Design review of a nanobody against SarZ

Target, the HTH-type transcriptional regulator SarZ from Pseudomonadota (possibly a single domain): MGELFSRRIAPYGVTLPMYRVMAVLMEFPGKSLGELCSMTTVELSTLSRLIGTMENKGLVSRRRQENNARTVEIYLTDEGQTMLAELMPIAKHYEDVATGGMSAAQIKALKKTLSEIFVRLDAIEEEMSEPQQD

Starting nanobody: QVKLEESGGGLVQAGGSLRLSCAASGRTDDILAMGWFRQTPGKERELVAAIVPSISLTHYADSVKGRFTISRDNAKSTVYLQMNSLKPEDTAVYYCAADVRGSLGYYWGPGTQVTVSS

Structure prediction before any mutation:
Amino acid sequence: MGELFSRRIAPYGVTLPMYRVMAVLMEFPGKSLGELCSMTTVELSTLSRLIGTMENKGLVSRRRQENNARTVEIYLTDEGQTMLAELMPIAKHYEDVATGGMSAAQIKALKKTLSEIFVRLDAIEEEMSEPQQD
Amino acid sequence: QVKLEESGGGLVQAGGSLRLSCAASGRTDDILAMGWFRQTPGKERELVAAIVPSISLTHYADSVKGRFTISRDNAKSTVYLQMNSLKPEDTAVYYCAADVRGSLGYYWGPGTQVTVSS
């Protein structure tokens, strides 16, 4: 599901991690990098680079906190909010198609099975993703 | 509801240039993004470049960055791909695509062949 969605929205220059950050900022505007790290579980250095990329694309902006100039808060721009509003129905559709035509019991059973499969695939992906020295 | 018509493909020597055009008709006011994909035999279509008019954003695949430029005319119904410094690896069928508000998938043009000889 995540890879299919990522491919579908790629023309917007938005990755799945960027989409998730935008969704968090829509609900909780004005978060610091530290707060975003906690909320998204993305490593700080990765998140910092992601925010920089999003800022260059005009999707987010940075502001210094009024009562603490050392703290930088992240906001969606108007353009970022507009883009997220266009992408959210696509995400909803992908979720609905994946679960469409299934009863609540079938969905519950599928979620359990997928959770088990996902754990096994994450272990394989971690194995494959371990860096080889360049 | 959206029709895409491509032009500008052909045969060119390595180091040369081509300019692809894609004219859109129909529900053009509902187009959220337009772009170019390319496909070689046996591979899936890959994104080459895209433009998101509402935020004036352009996006490029790493393999073409600095060589290809996507642009849109003032009428906002036609998108161009200027392809410079072409390499044999750029040989593919190039497809114009549009993402329309409310649609589940992209609208596609019929594709145009670009062949870069060594």

The site was mostly helical. It combined the target's Arg8, Pro11, Tyr12 and loop residue Gly13 with a stretch running from Glu79 through Met83 to Glu86, and lay close to Lys57 and His93. The nanobody met it with all three CDR loops and framework residue Leu47. Numbering runs sequentially along each chain and follows no antibody scheme.

All structures and effects on binding were computed, and none was measured. Each mutant was made from, and compared with, the best design up to that point, called the parent sequence.

Mutant 1. Once leucine 104 in CDR3 was changed to valine, the nanobody was predicted to grip the target about as tightly as the parent sequence. The shorter side chain still rested against the target's His93, and a backbone hydrogen bond to Arg8 appeared without evident benefit. The mutation was not kept.

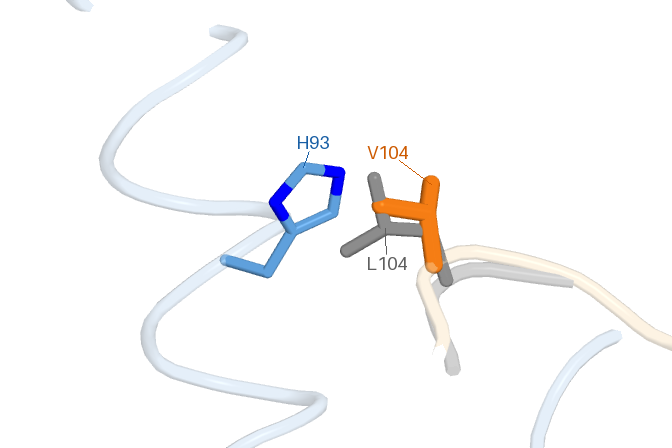
Leucine 104 to valine beside the target's His93, with the old side chain gray, the new one orange and target residues blue. These views use one predicted model apiece and draw its polar contacts as dashes; the discussion ignores those that don't recur across predictions.

Mutant 2. With leucine 104 changed to proline, the target was predicted to be engaged better than by the parent sequence. Contacts did not explain this: leucine had packed against the target's His93, whereas proline only grazed His93 and Arg8. Proline restricts the backbone and may have steadied CDR3 in a useful shape. It was carried forward.

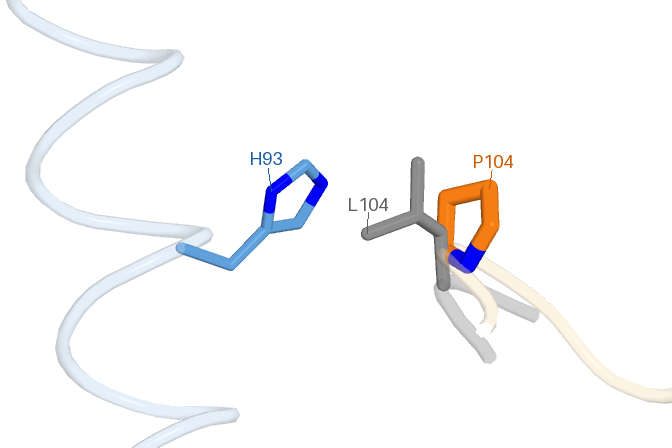
Leucine 104 to proline, near the target's His93.

Mutant 3. Serine 54 to aspartate, in CDR2, compared with the parent sequence: far worse in predicted binding. The serine had hydrogen-bonded to the target's Glu86, and the mutant could not be placed reliably. Replacing a hydroxyl with a carboxylate next to a glutamate probably introduced repulsion. Serine stayed.

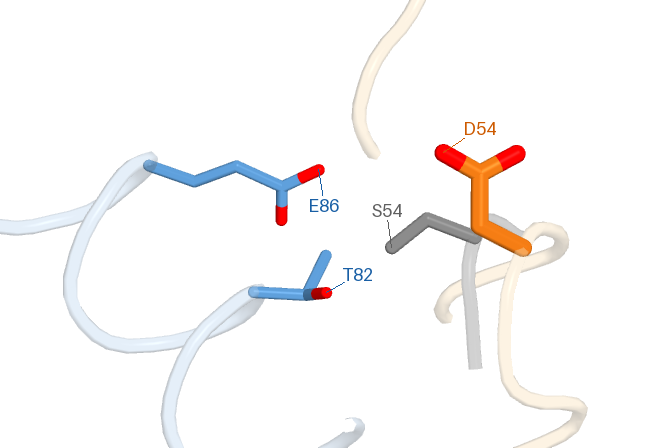
Serine 54 to aspartate, overlaid on the parent's pose, with the target's Thr82 and Glu86.

Mutant 4. The serine 54 to isoleucine mutant was predicted to bind less strongly than the parent sequence, and its position on the target was uncertain. Isoleucine carries no charge, but it is bulkier and offers no hydroxyl to the target's Glu86. With the aspartate result, this suggested a preference for a small, neutral polar residue. Serine again stayed.

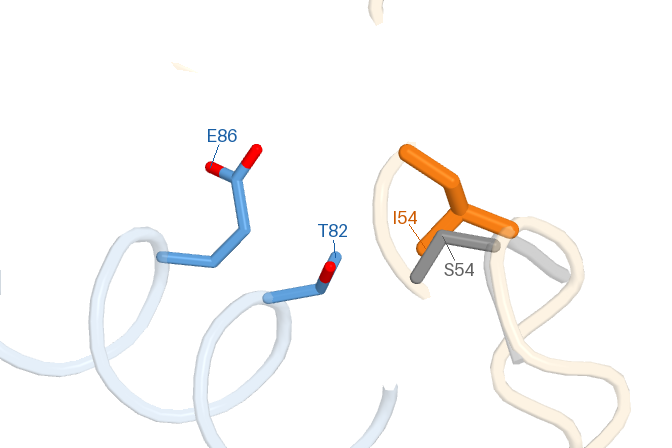
Serine 54 to isoleucine, with the target's Thr82 and Glu86.

Mutant 5. Leucine 32 to glutamate, leucine 57 to phenylalanine and serine 103 to alanine were built into the parent sequence together, giving a much weaker predicted binder with no dependable pose. In CDR1, Leu32 had lain against the target's Tyr12 and Glu86, while the other two residues made only glancing contact. A new acid near Glu86 was a plausible cause, though it was not tested alone. All were dropped.

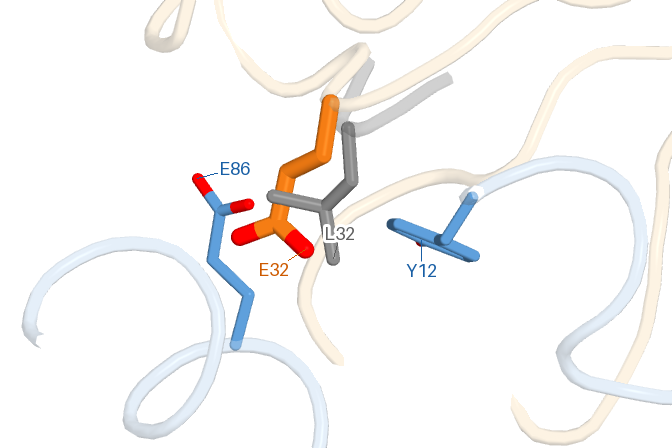
Leucine 32 to glutamate, overlaid on the parent's pose, with the target's Tyr12 and Glu86.

Mutant 6. Once isoleucine 55 to threonine, histidine 59 to leucine and glycine 105 to histidine were introduced, the predicted grip was far looser and no credible complex emerged. Ile55 had covered the target's Glu79, Thr82 and Met83, His59 had leaned on Gly13, and Gly105 had brushed Arg8. Lost nonpolar surface or added bulk in CDR3 could each have been responsible. The parent sequence stood.

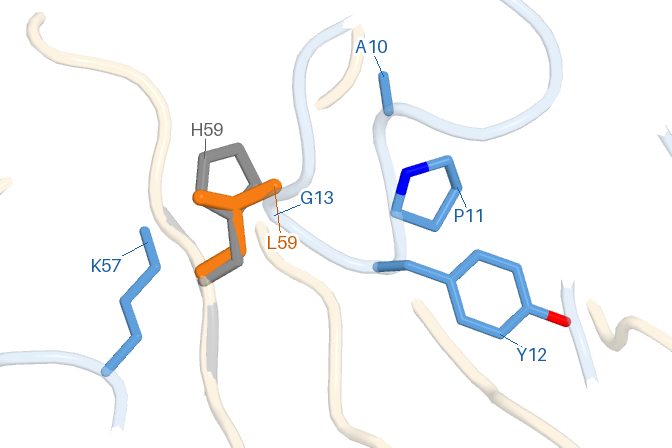
Histidine 59 to leucine, overlaid on the parent's pose, with the target's Pro11, Tyr12, Gly13 and Lys57.

Mutant 7. With alanine 50 in CDR2 changed to arginine, predicted engagement was far worse than for the parent sequence. The alanine's methyl group had sat against the target's Pro11, and the mutant found no convincing pose. There was probably too little room for a long, charged side chain against that nonpolar ring. The mutation was discarded.

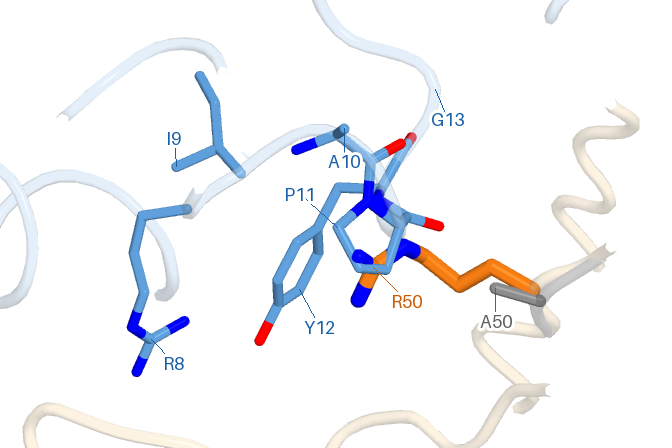
Alanine 50 to arginine, overlaid on the parent's pose, with target residues Arg8 through Gly13.

Mutant 8. Serine 54 to threonine, proline 104 to aspartate and tyrosine 106 to isoleucine, set against the parent sequence, came out far worse in the prediction, with no trustworthy placement. Tyr106 had packed against the target's Arg8 and Pro11 and hydrogen-bonded to the backbone of Arg7 and Arg8. Its ring was removed along with the helpful proline, and the serine facing Glu86 was altered too, so blame could not be assigned. None was kept.

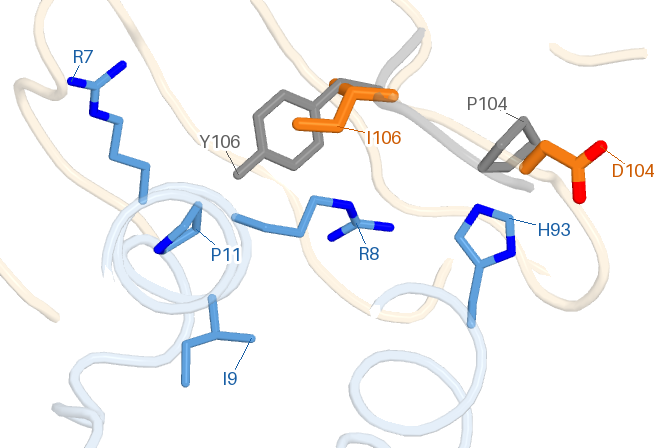
Tyrosine 106 to isoleucine and proline 104 to aspartate, overlaid on the parent's pose, with the target's Arg7, Arg8, Pro11 and His93.

Mutant 9. The mutant combining leucine 32 to phenylalanine, serine 103 to tyrosine and proline 104 to tyrosine was expected to bind about as strongly as the parent sequence. Phe32 added the target's Met83 to its contacts, and Tyr104 reached Ile90 and His93 and made a backbone hydrogen bond to Arg8. Tyr103, like the serine, only skimmed Arg8. The hydrogen bonds from Ser54 to Glu86 and from Tyr106 to Arg7 disappeared, so gains and losses may have cancelled. The parent sequence remained.

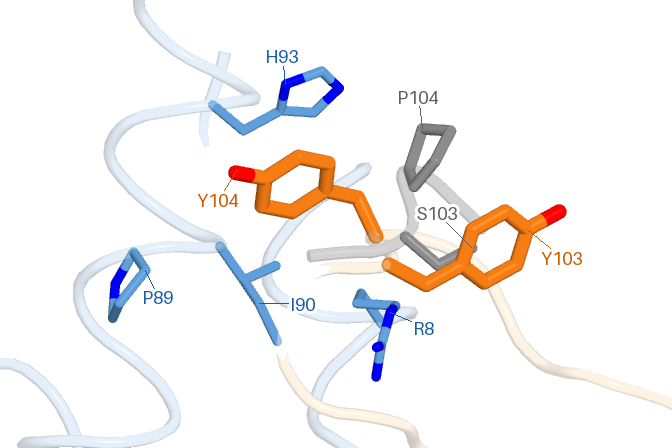
Proline 104 to tyrosine and serine 103 to tyrosine, with the target's Arg8, Pro89, Ile90 and His93.

Mutant 10. Alanine 33 to leucine, in CDR1, was built from the parent sequence and gave a much stronger predicted binder. Alanine had touched only the target's Tyr12, whereas leucine spanned both Pro11 and Tyr12, probably filling a gap beside the two rings. The nanobody's Leu57 also settled against the target's Lys57, and His59 against Pro11, although Leu47 left Ala10 and Tyr106 lost its bond to Arg7. This became the parent sequence.

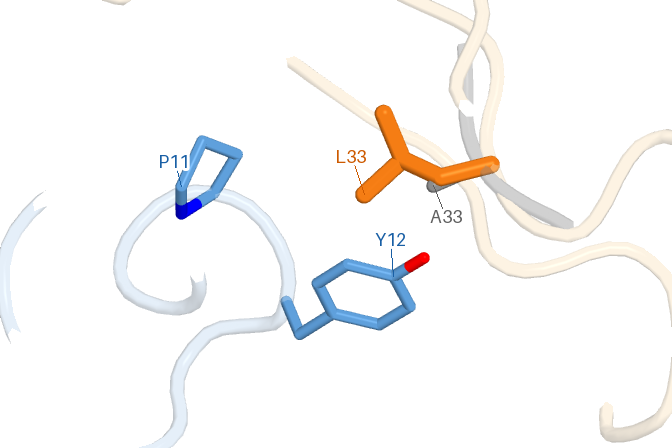
Alanine 33 to leucine, with the target's Pro11 and Tyr12.

Mutant 11. Once leucine 32 to phenylalanine, leucine 57 to phenylalanine and glycine 105 to asparagine were made, the modelled grip was looser than the parent sequence's. Phe57 extended from the target's Lys57 to Tyr12, Leu59 and Met83, while positions 32 and 105 kept the same partners. The nanobody's Arg101 formed a salt bridge with Glu86, but Ser54 lost its hydrogen bond there. The contacts gave no clear reason for the decline, and the set was dropped.

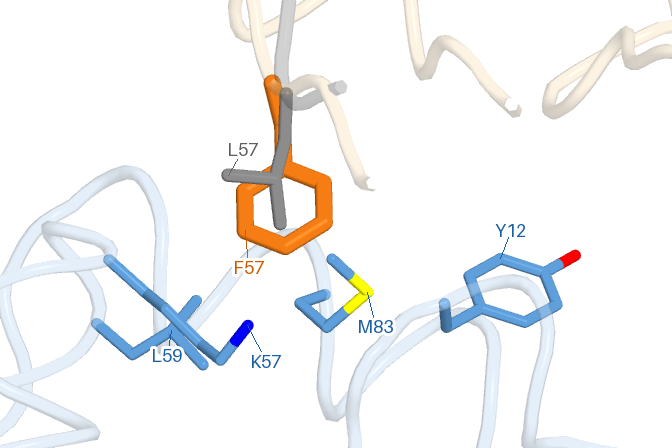
Leucine 57 to phenylalanine, with the target's Tyr12, Lys57, Leu59 and Met83.

Mutant 12. With aspartate 99 to tryptophan, serine 103 to glutamine and glycine 105 to valine in place, the target was predicted to be engaged far worse, and the pose was unresolved. Asp99 had formed a salt bridge with the target's Arg8 and a hydrogen bond with Tyr12. A bulky, uncharged tryptophan could not reproduce that pairing, making it the likeliest culprit, but the other CDR3 mutations also added bulk near Arg8. None was retained.

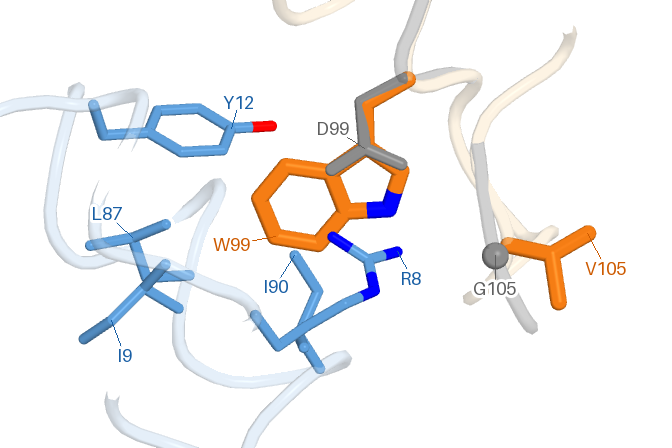
Aspartate 99 to tryptophan and glycine 105 to valine, overlaid on the parent's pose, with the target's Arg8, Tyr12 and Ile90.

Mutant 13. Tyrosine 106 to phenylalanine, compared with the parent sequence: roughly equivalent in predicted binding. The ring still lay against the target's Arg8 and Pro11, but the hydrogen bond to the Arg8 backbone was gone. The hydroxyl therefore seemed to add little to the ring's packing. Tyrosine was kept.

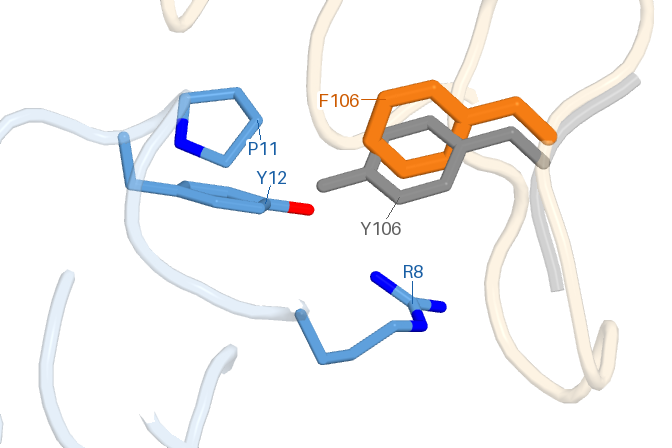
Tyrosine 106 to phenylalanine, with the target's Arg8, Pro11 and Tyr12.

Mutant 14. The leucine 33 to isoleucine mutant was predicted to bind far less strongly than the parent sequence and could not be positioned with confidence. The two residues match in size and are both hydrophobic, but isoleucine branches nearer the backbone. That shape may have fitted poorly where leucine met the target's Pro11 and Tyr12. Leucine stayed.

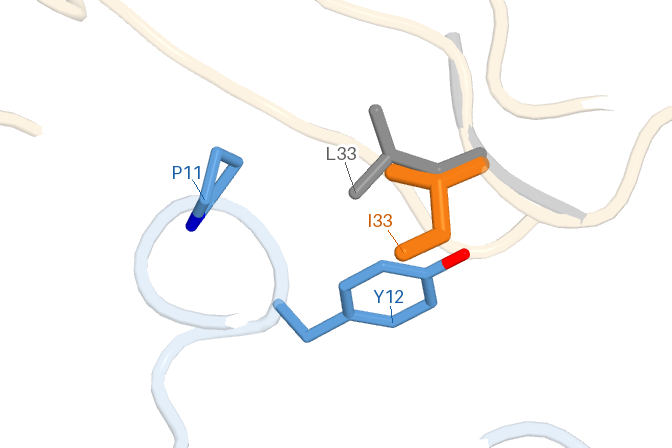
Leucine 33 to isoleucine, overlaid on the parent's pose, with the target's Pro11 and Tyr12.

Mutant 15. Alanine 50 to threonine, proline 53 to leucine and leucine 57 to phenylalanine, all in CDR2, were built into the parent sequence and gave a stronger predicted binder. Where alanine had by now only grazed the target's Pro11, threonine packed against it and hydrogen-bonded to its backbone. Phe57 kept the target's Lys57 and added Leu59 and Met83, while position 53 made no consistent contact before or after. Val52 also reached Met83, and Leu32 left Tyr12. No mutation could be credited alone, and Phe57 had also appeared in two poorer mutants. All three were carried forward.

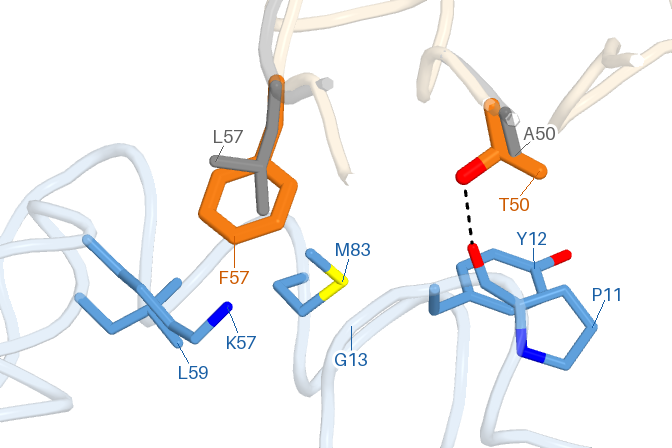
Leucine 57 to phenylalanine and alanine 50 to threonine, with the target's Pro11, Tyr12, Lys57, Leu59 and Met83.

Mutant 16. Once valine 52 in CDR2 was changed to tyrosine, the predicted grip was looser than the parent sequence's. Tyrosine kept valine's contacts with the target's Tyr12 and Met83 and added hydrogen bonds to Glu86 and the Thr82 backbone, while Arg101 gained a salt bridge to Glu86. However, Ser54 lost its bond to Glu86, and Ile55 came away from Thr82 and Met83. The large ring apparently displaced its neighbors, and valine was retained.

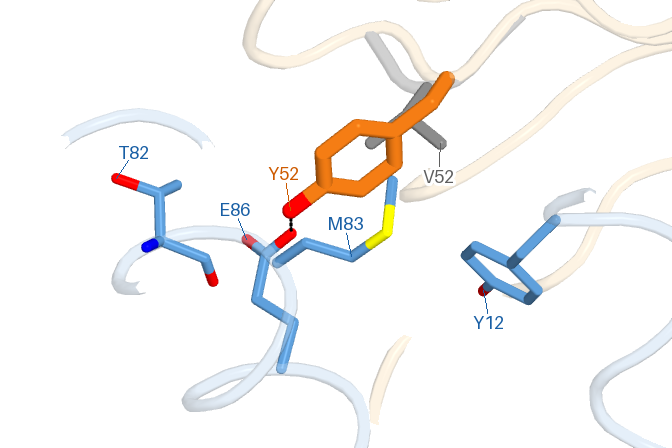
Valine 52 to tyrosine, with the target's Tyr12, Thr82, Met83 and Glu86.

Mutant 17. With leucine 33 changed to proline, the target was predicted to be engaged worse than by the parent sequence. Proline still touched the target's Pro11 and Tyr12, but Leu47 slid from Pro11 to Ala10 and Tyr106 lost a hydrogen bond to Arg8. The compact ring probably filled the space less well, despite new contacts from Leu32 and Phe57. It was not kept.

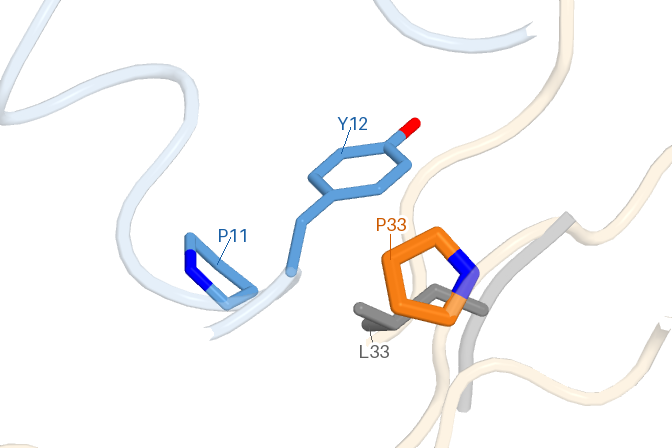
Leucine 33 to proline, with the target's Pro11 and Tyr12.

Mutant 18. Leucine 33 to aspartate, set against the parent sequence, was far worse in predicted binding and yielded no reliable pose. A carboxylate was probably costly to bury against the target's Pro11 and Tyr12, where leucine had supplied nonpolar packing. The mutation was discarded.

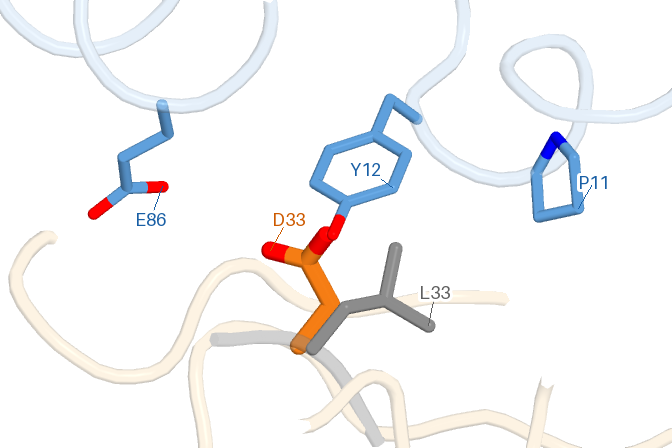
Leucine 33 to aspartate, overlaid on the parent's pose, with the target's Pro11, Tyr12 and Glu86.

The best design was mutant 15, carrying Leu33, Thr50, Leu53, Phe57 and Pro104. It had a confidently modelled interface and was predicted to bind far better than the starting nanobody.

Final sequence: QVKLEESGGGLVQAGGSLRLSCAASGRTDDILLMGWFRQTPGKERELVATIVLSISFTHYADSVKGRFTISRDNAKSTVYLQMNSLKPEDTAVYYCAADVRGSPGYYWGPGTQVTVSS

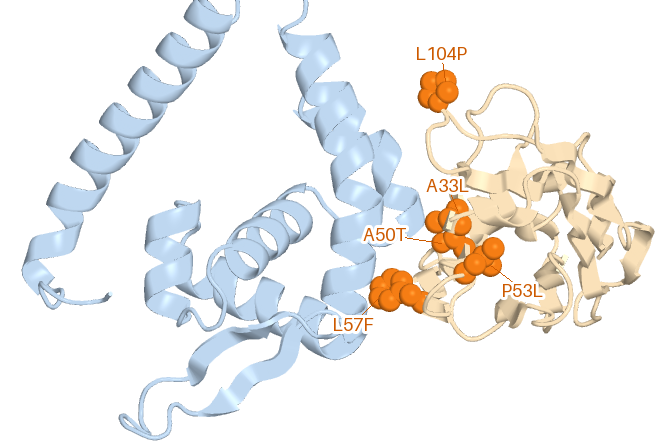
The whole final complex, with the target pale blue, the nanobody pale orange and side chains that differ from the start as orange spheres.

The predictions favored a close nonpolar fit around the target's Pro11 and Tyr12. Leucine at nanobody position 33 gave the largest gain, outperforming alanine, isoleucine, proline and aspartate. Framework residues Phe37 and Leu47 also enclosed Pro11, as did position 50, which accepted threonine but not arginine. At the target's Arg8, the favored arrangement was Asp99 as a charge partner and an aromatic ring at 106, with the hydroxyl optional. Proline at 104 helped with little direct contact.

Around the target's Met83, the best design used compact Val52, nonpolar Ile55 and aromatic Phe57, though the last two were never tested singly. Facing Glu86, the predictions favored small, neutral Ser54. They argued against acids near Glu86 or at position 33, against large residues at 50 and 52, and against adding contacts at the expense of neighbors that already fitted.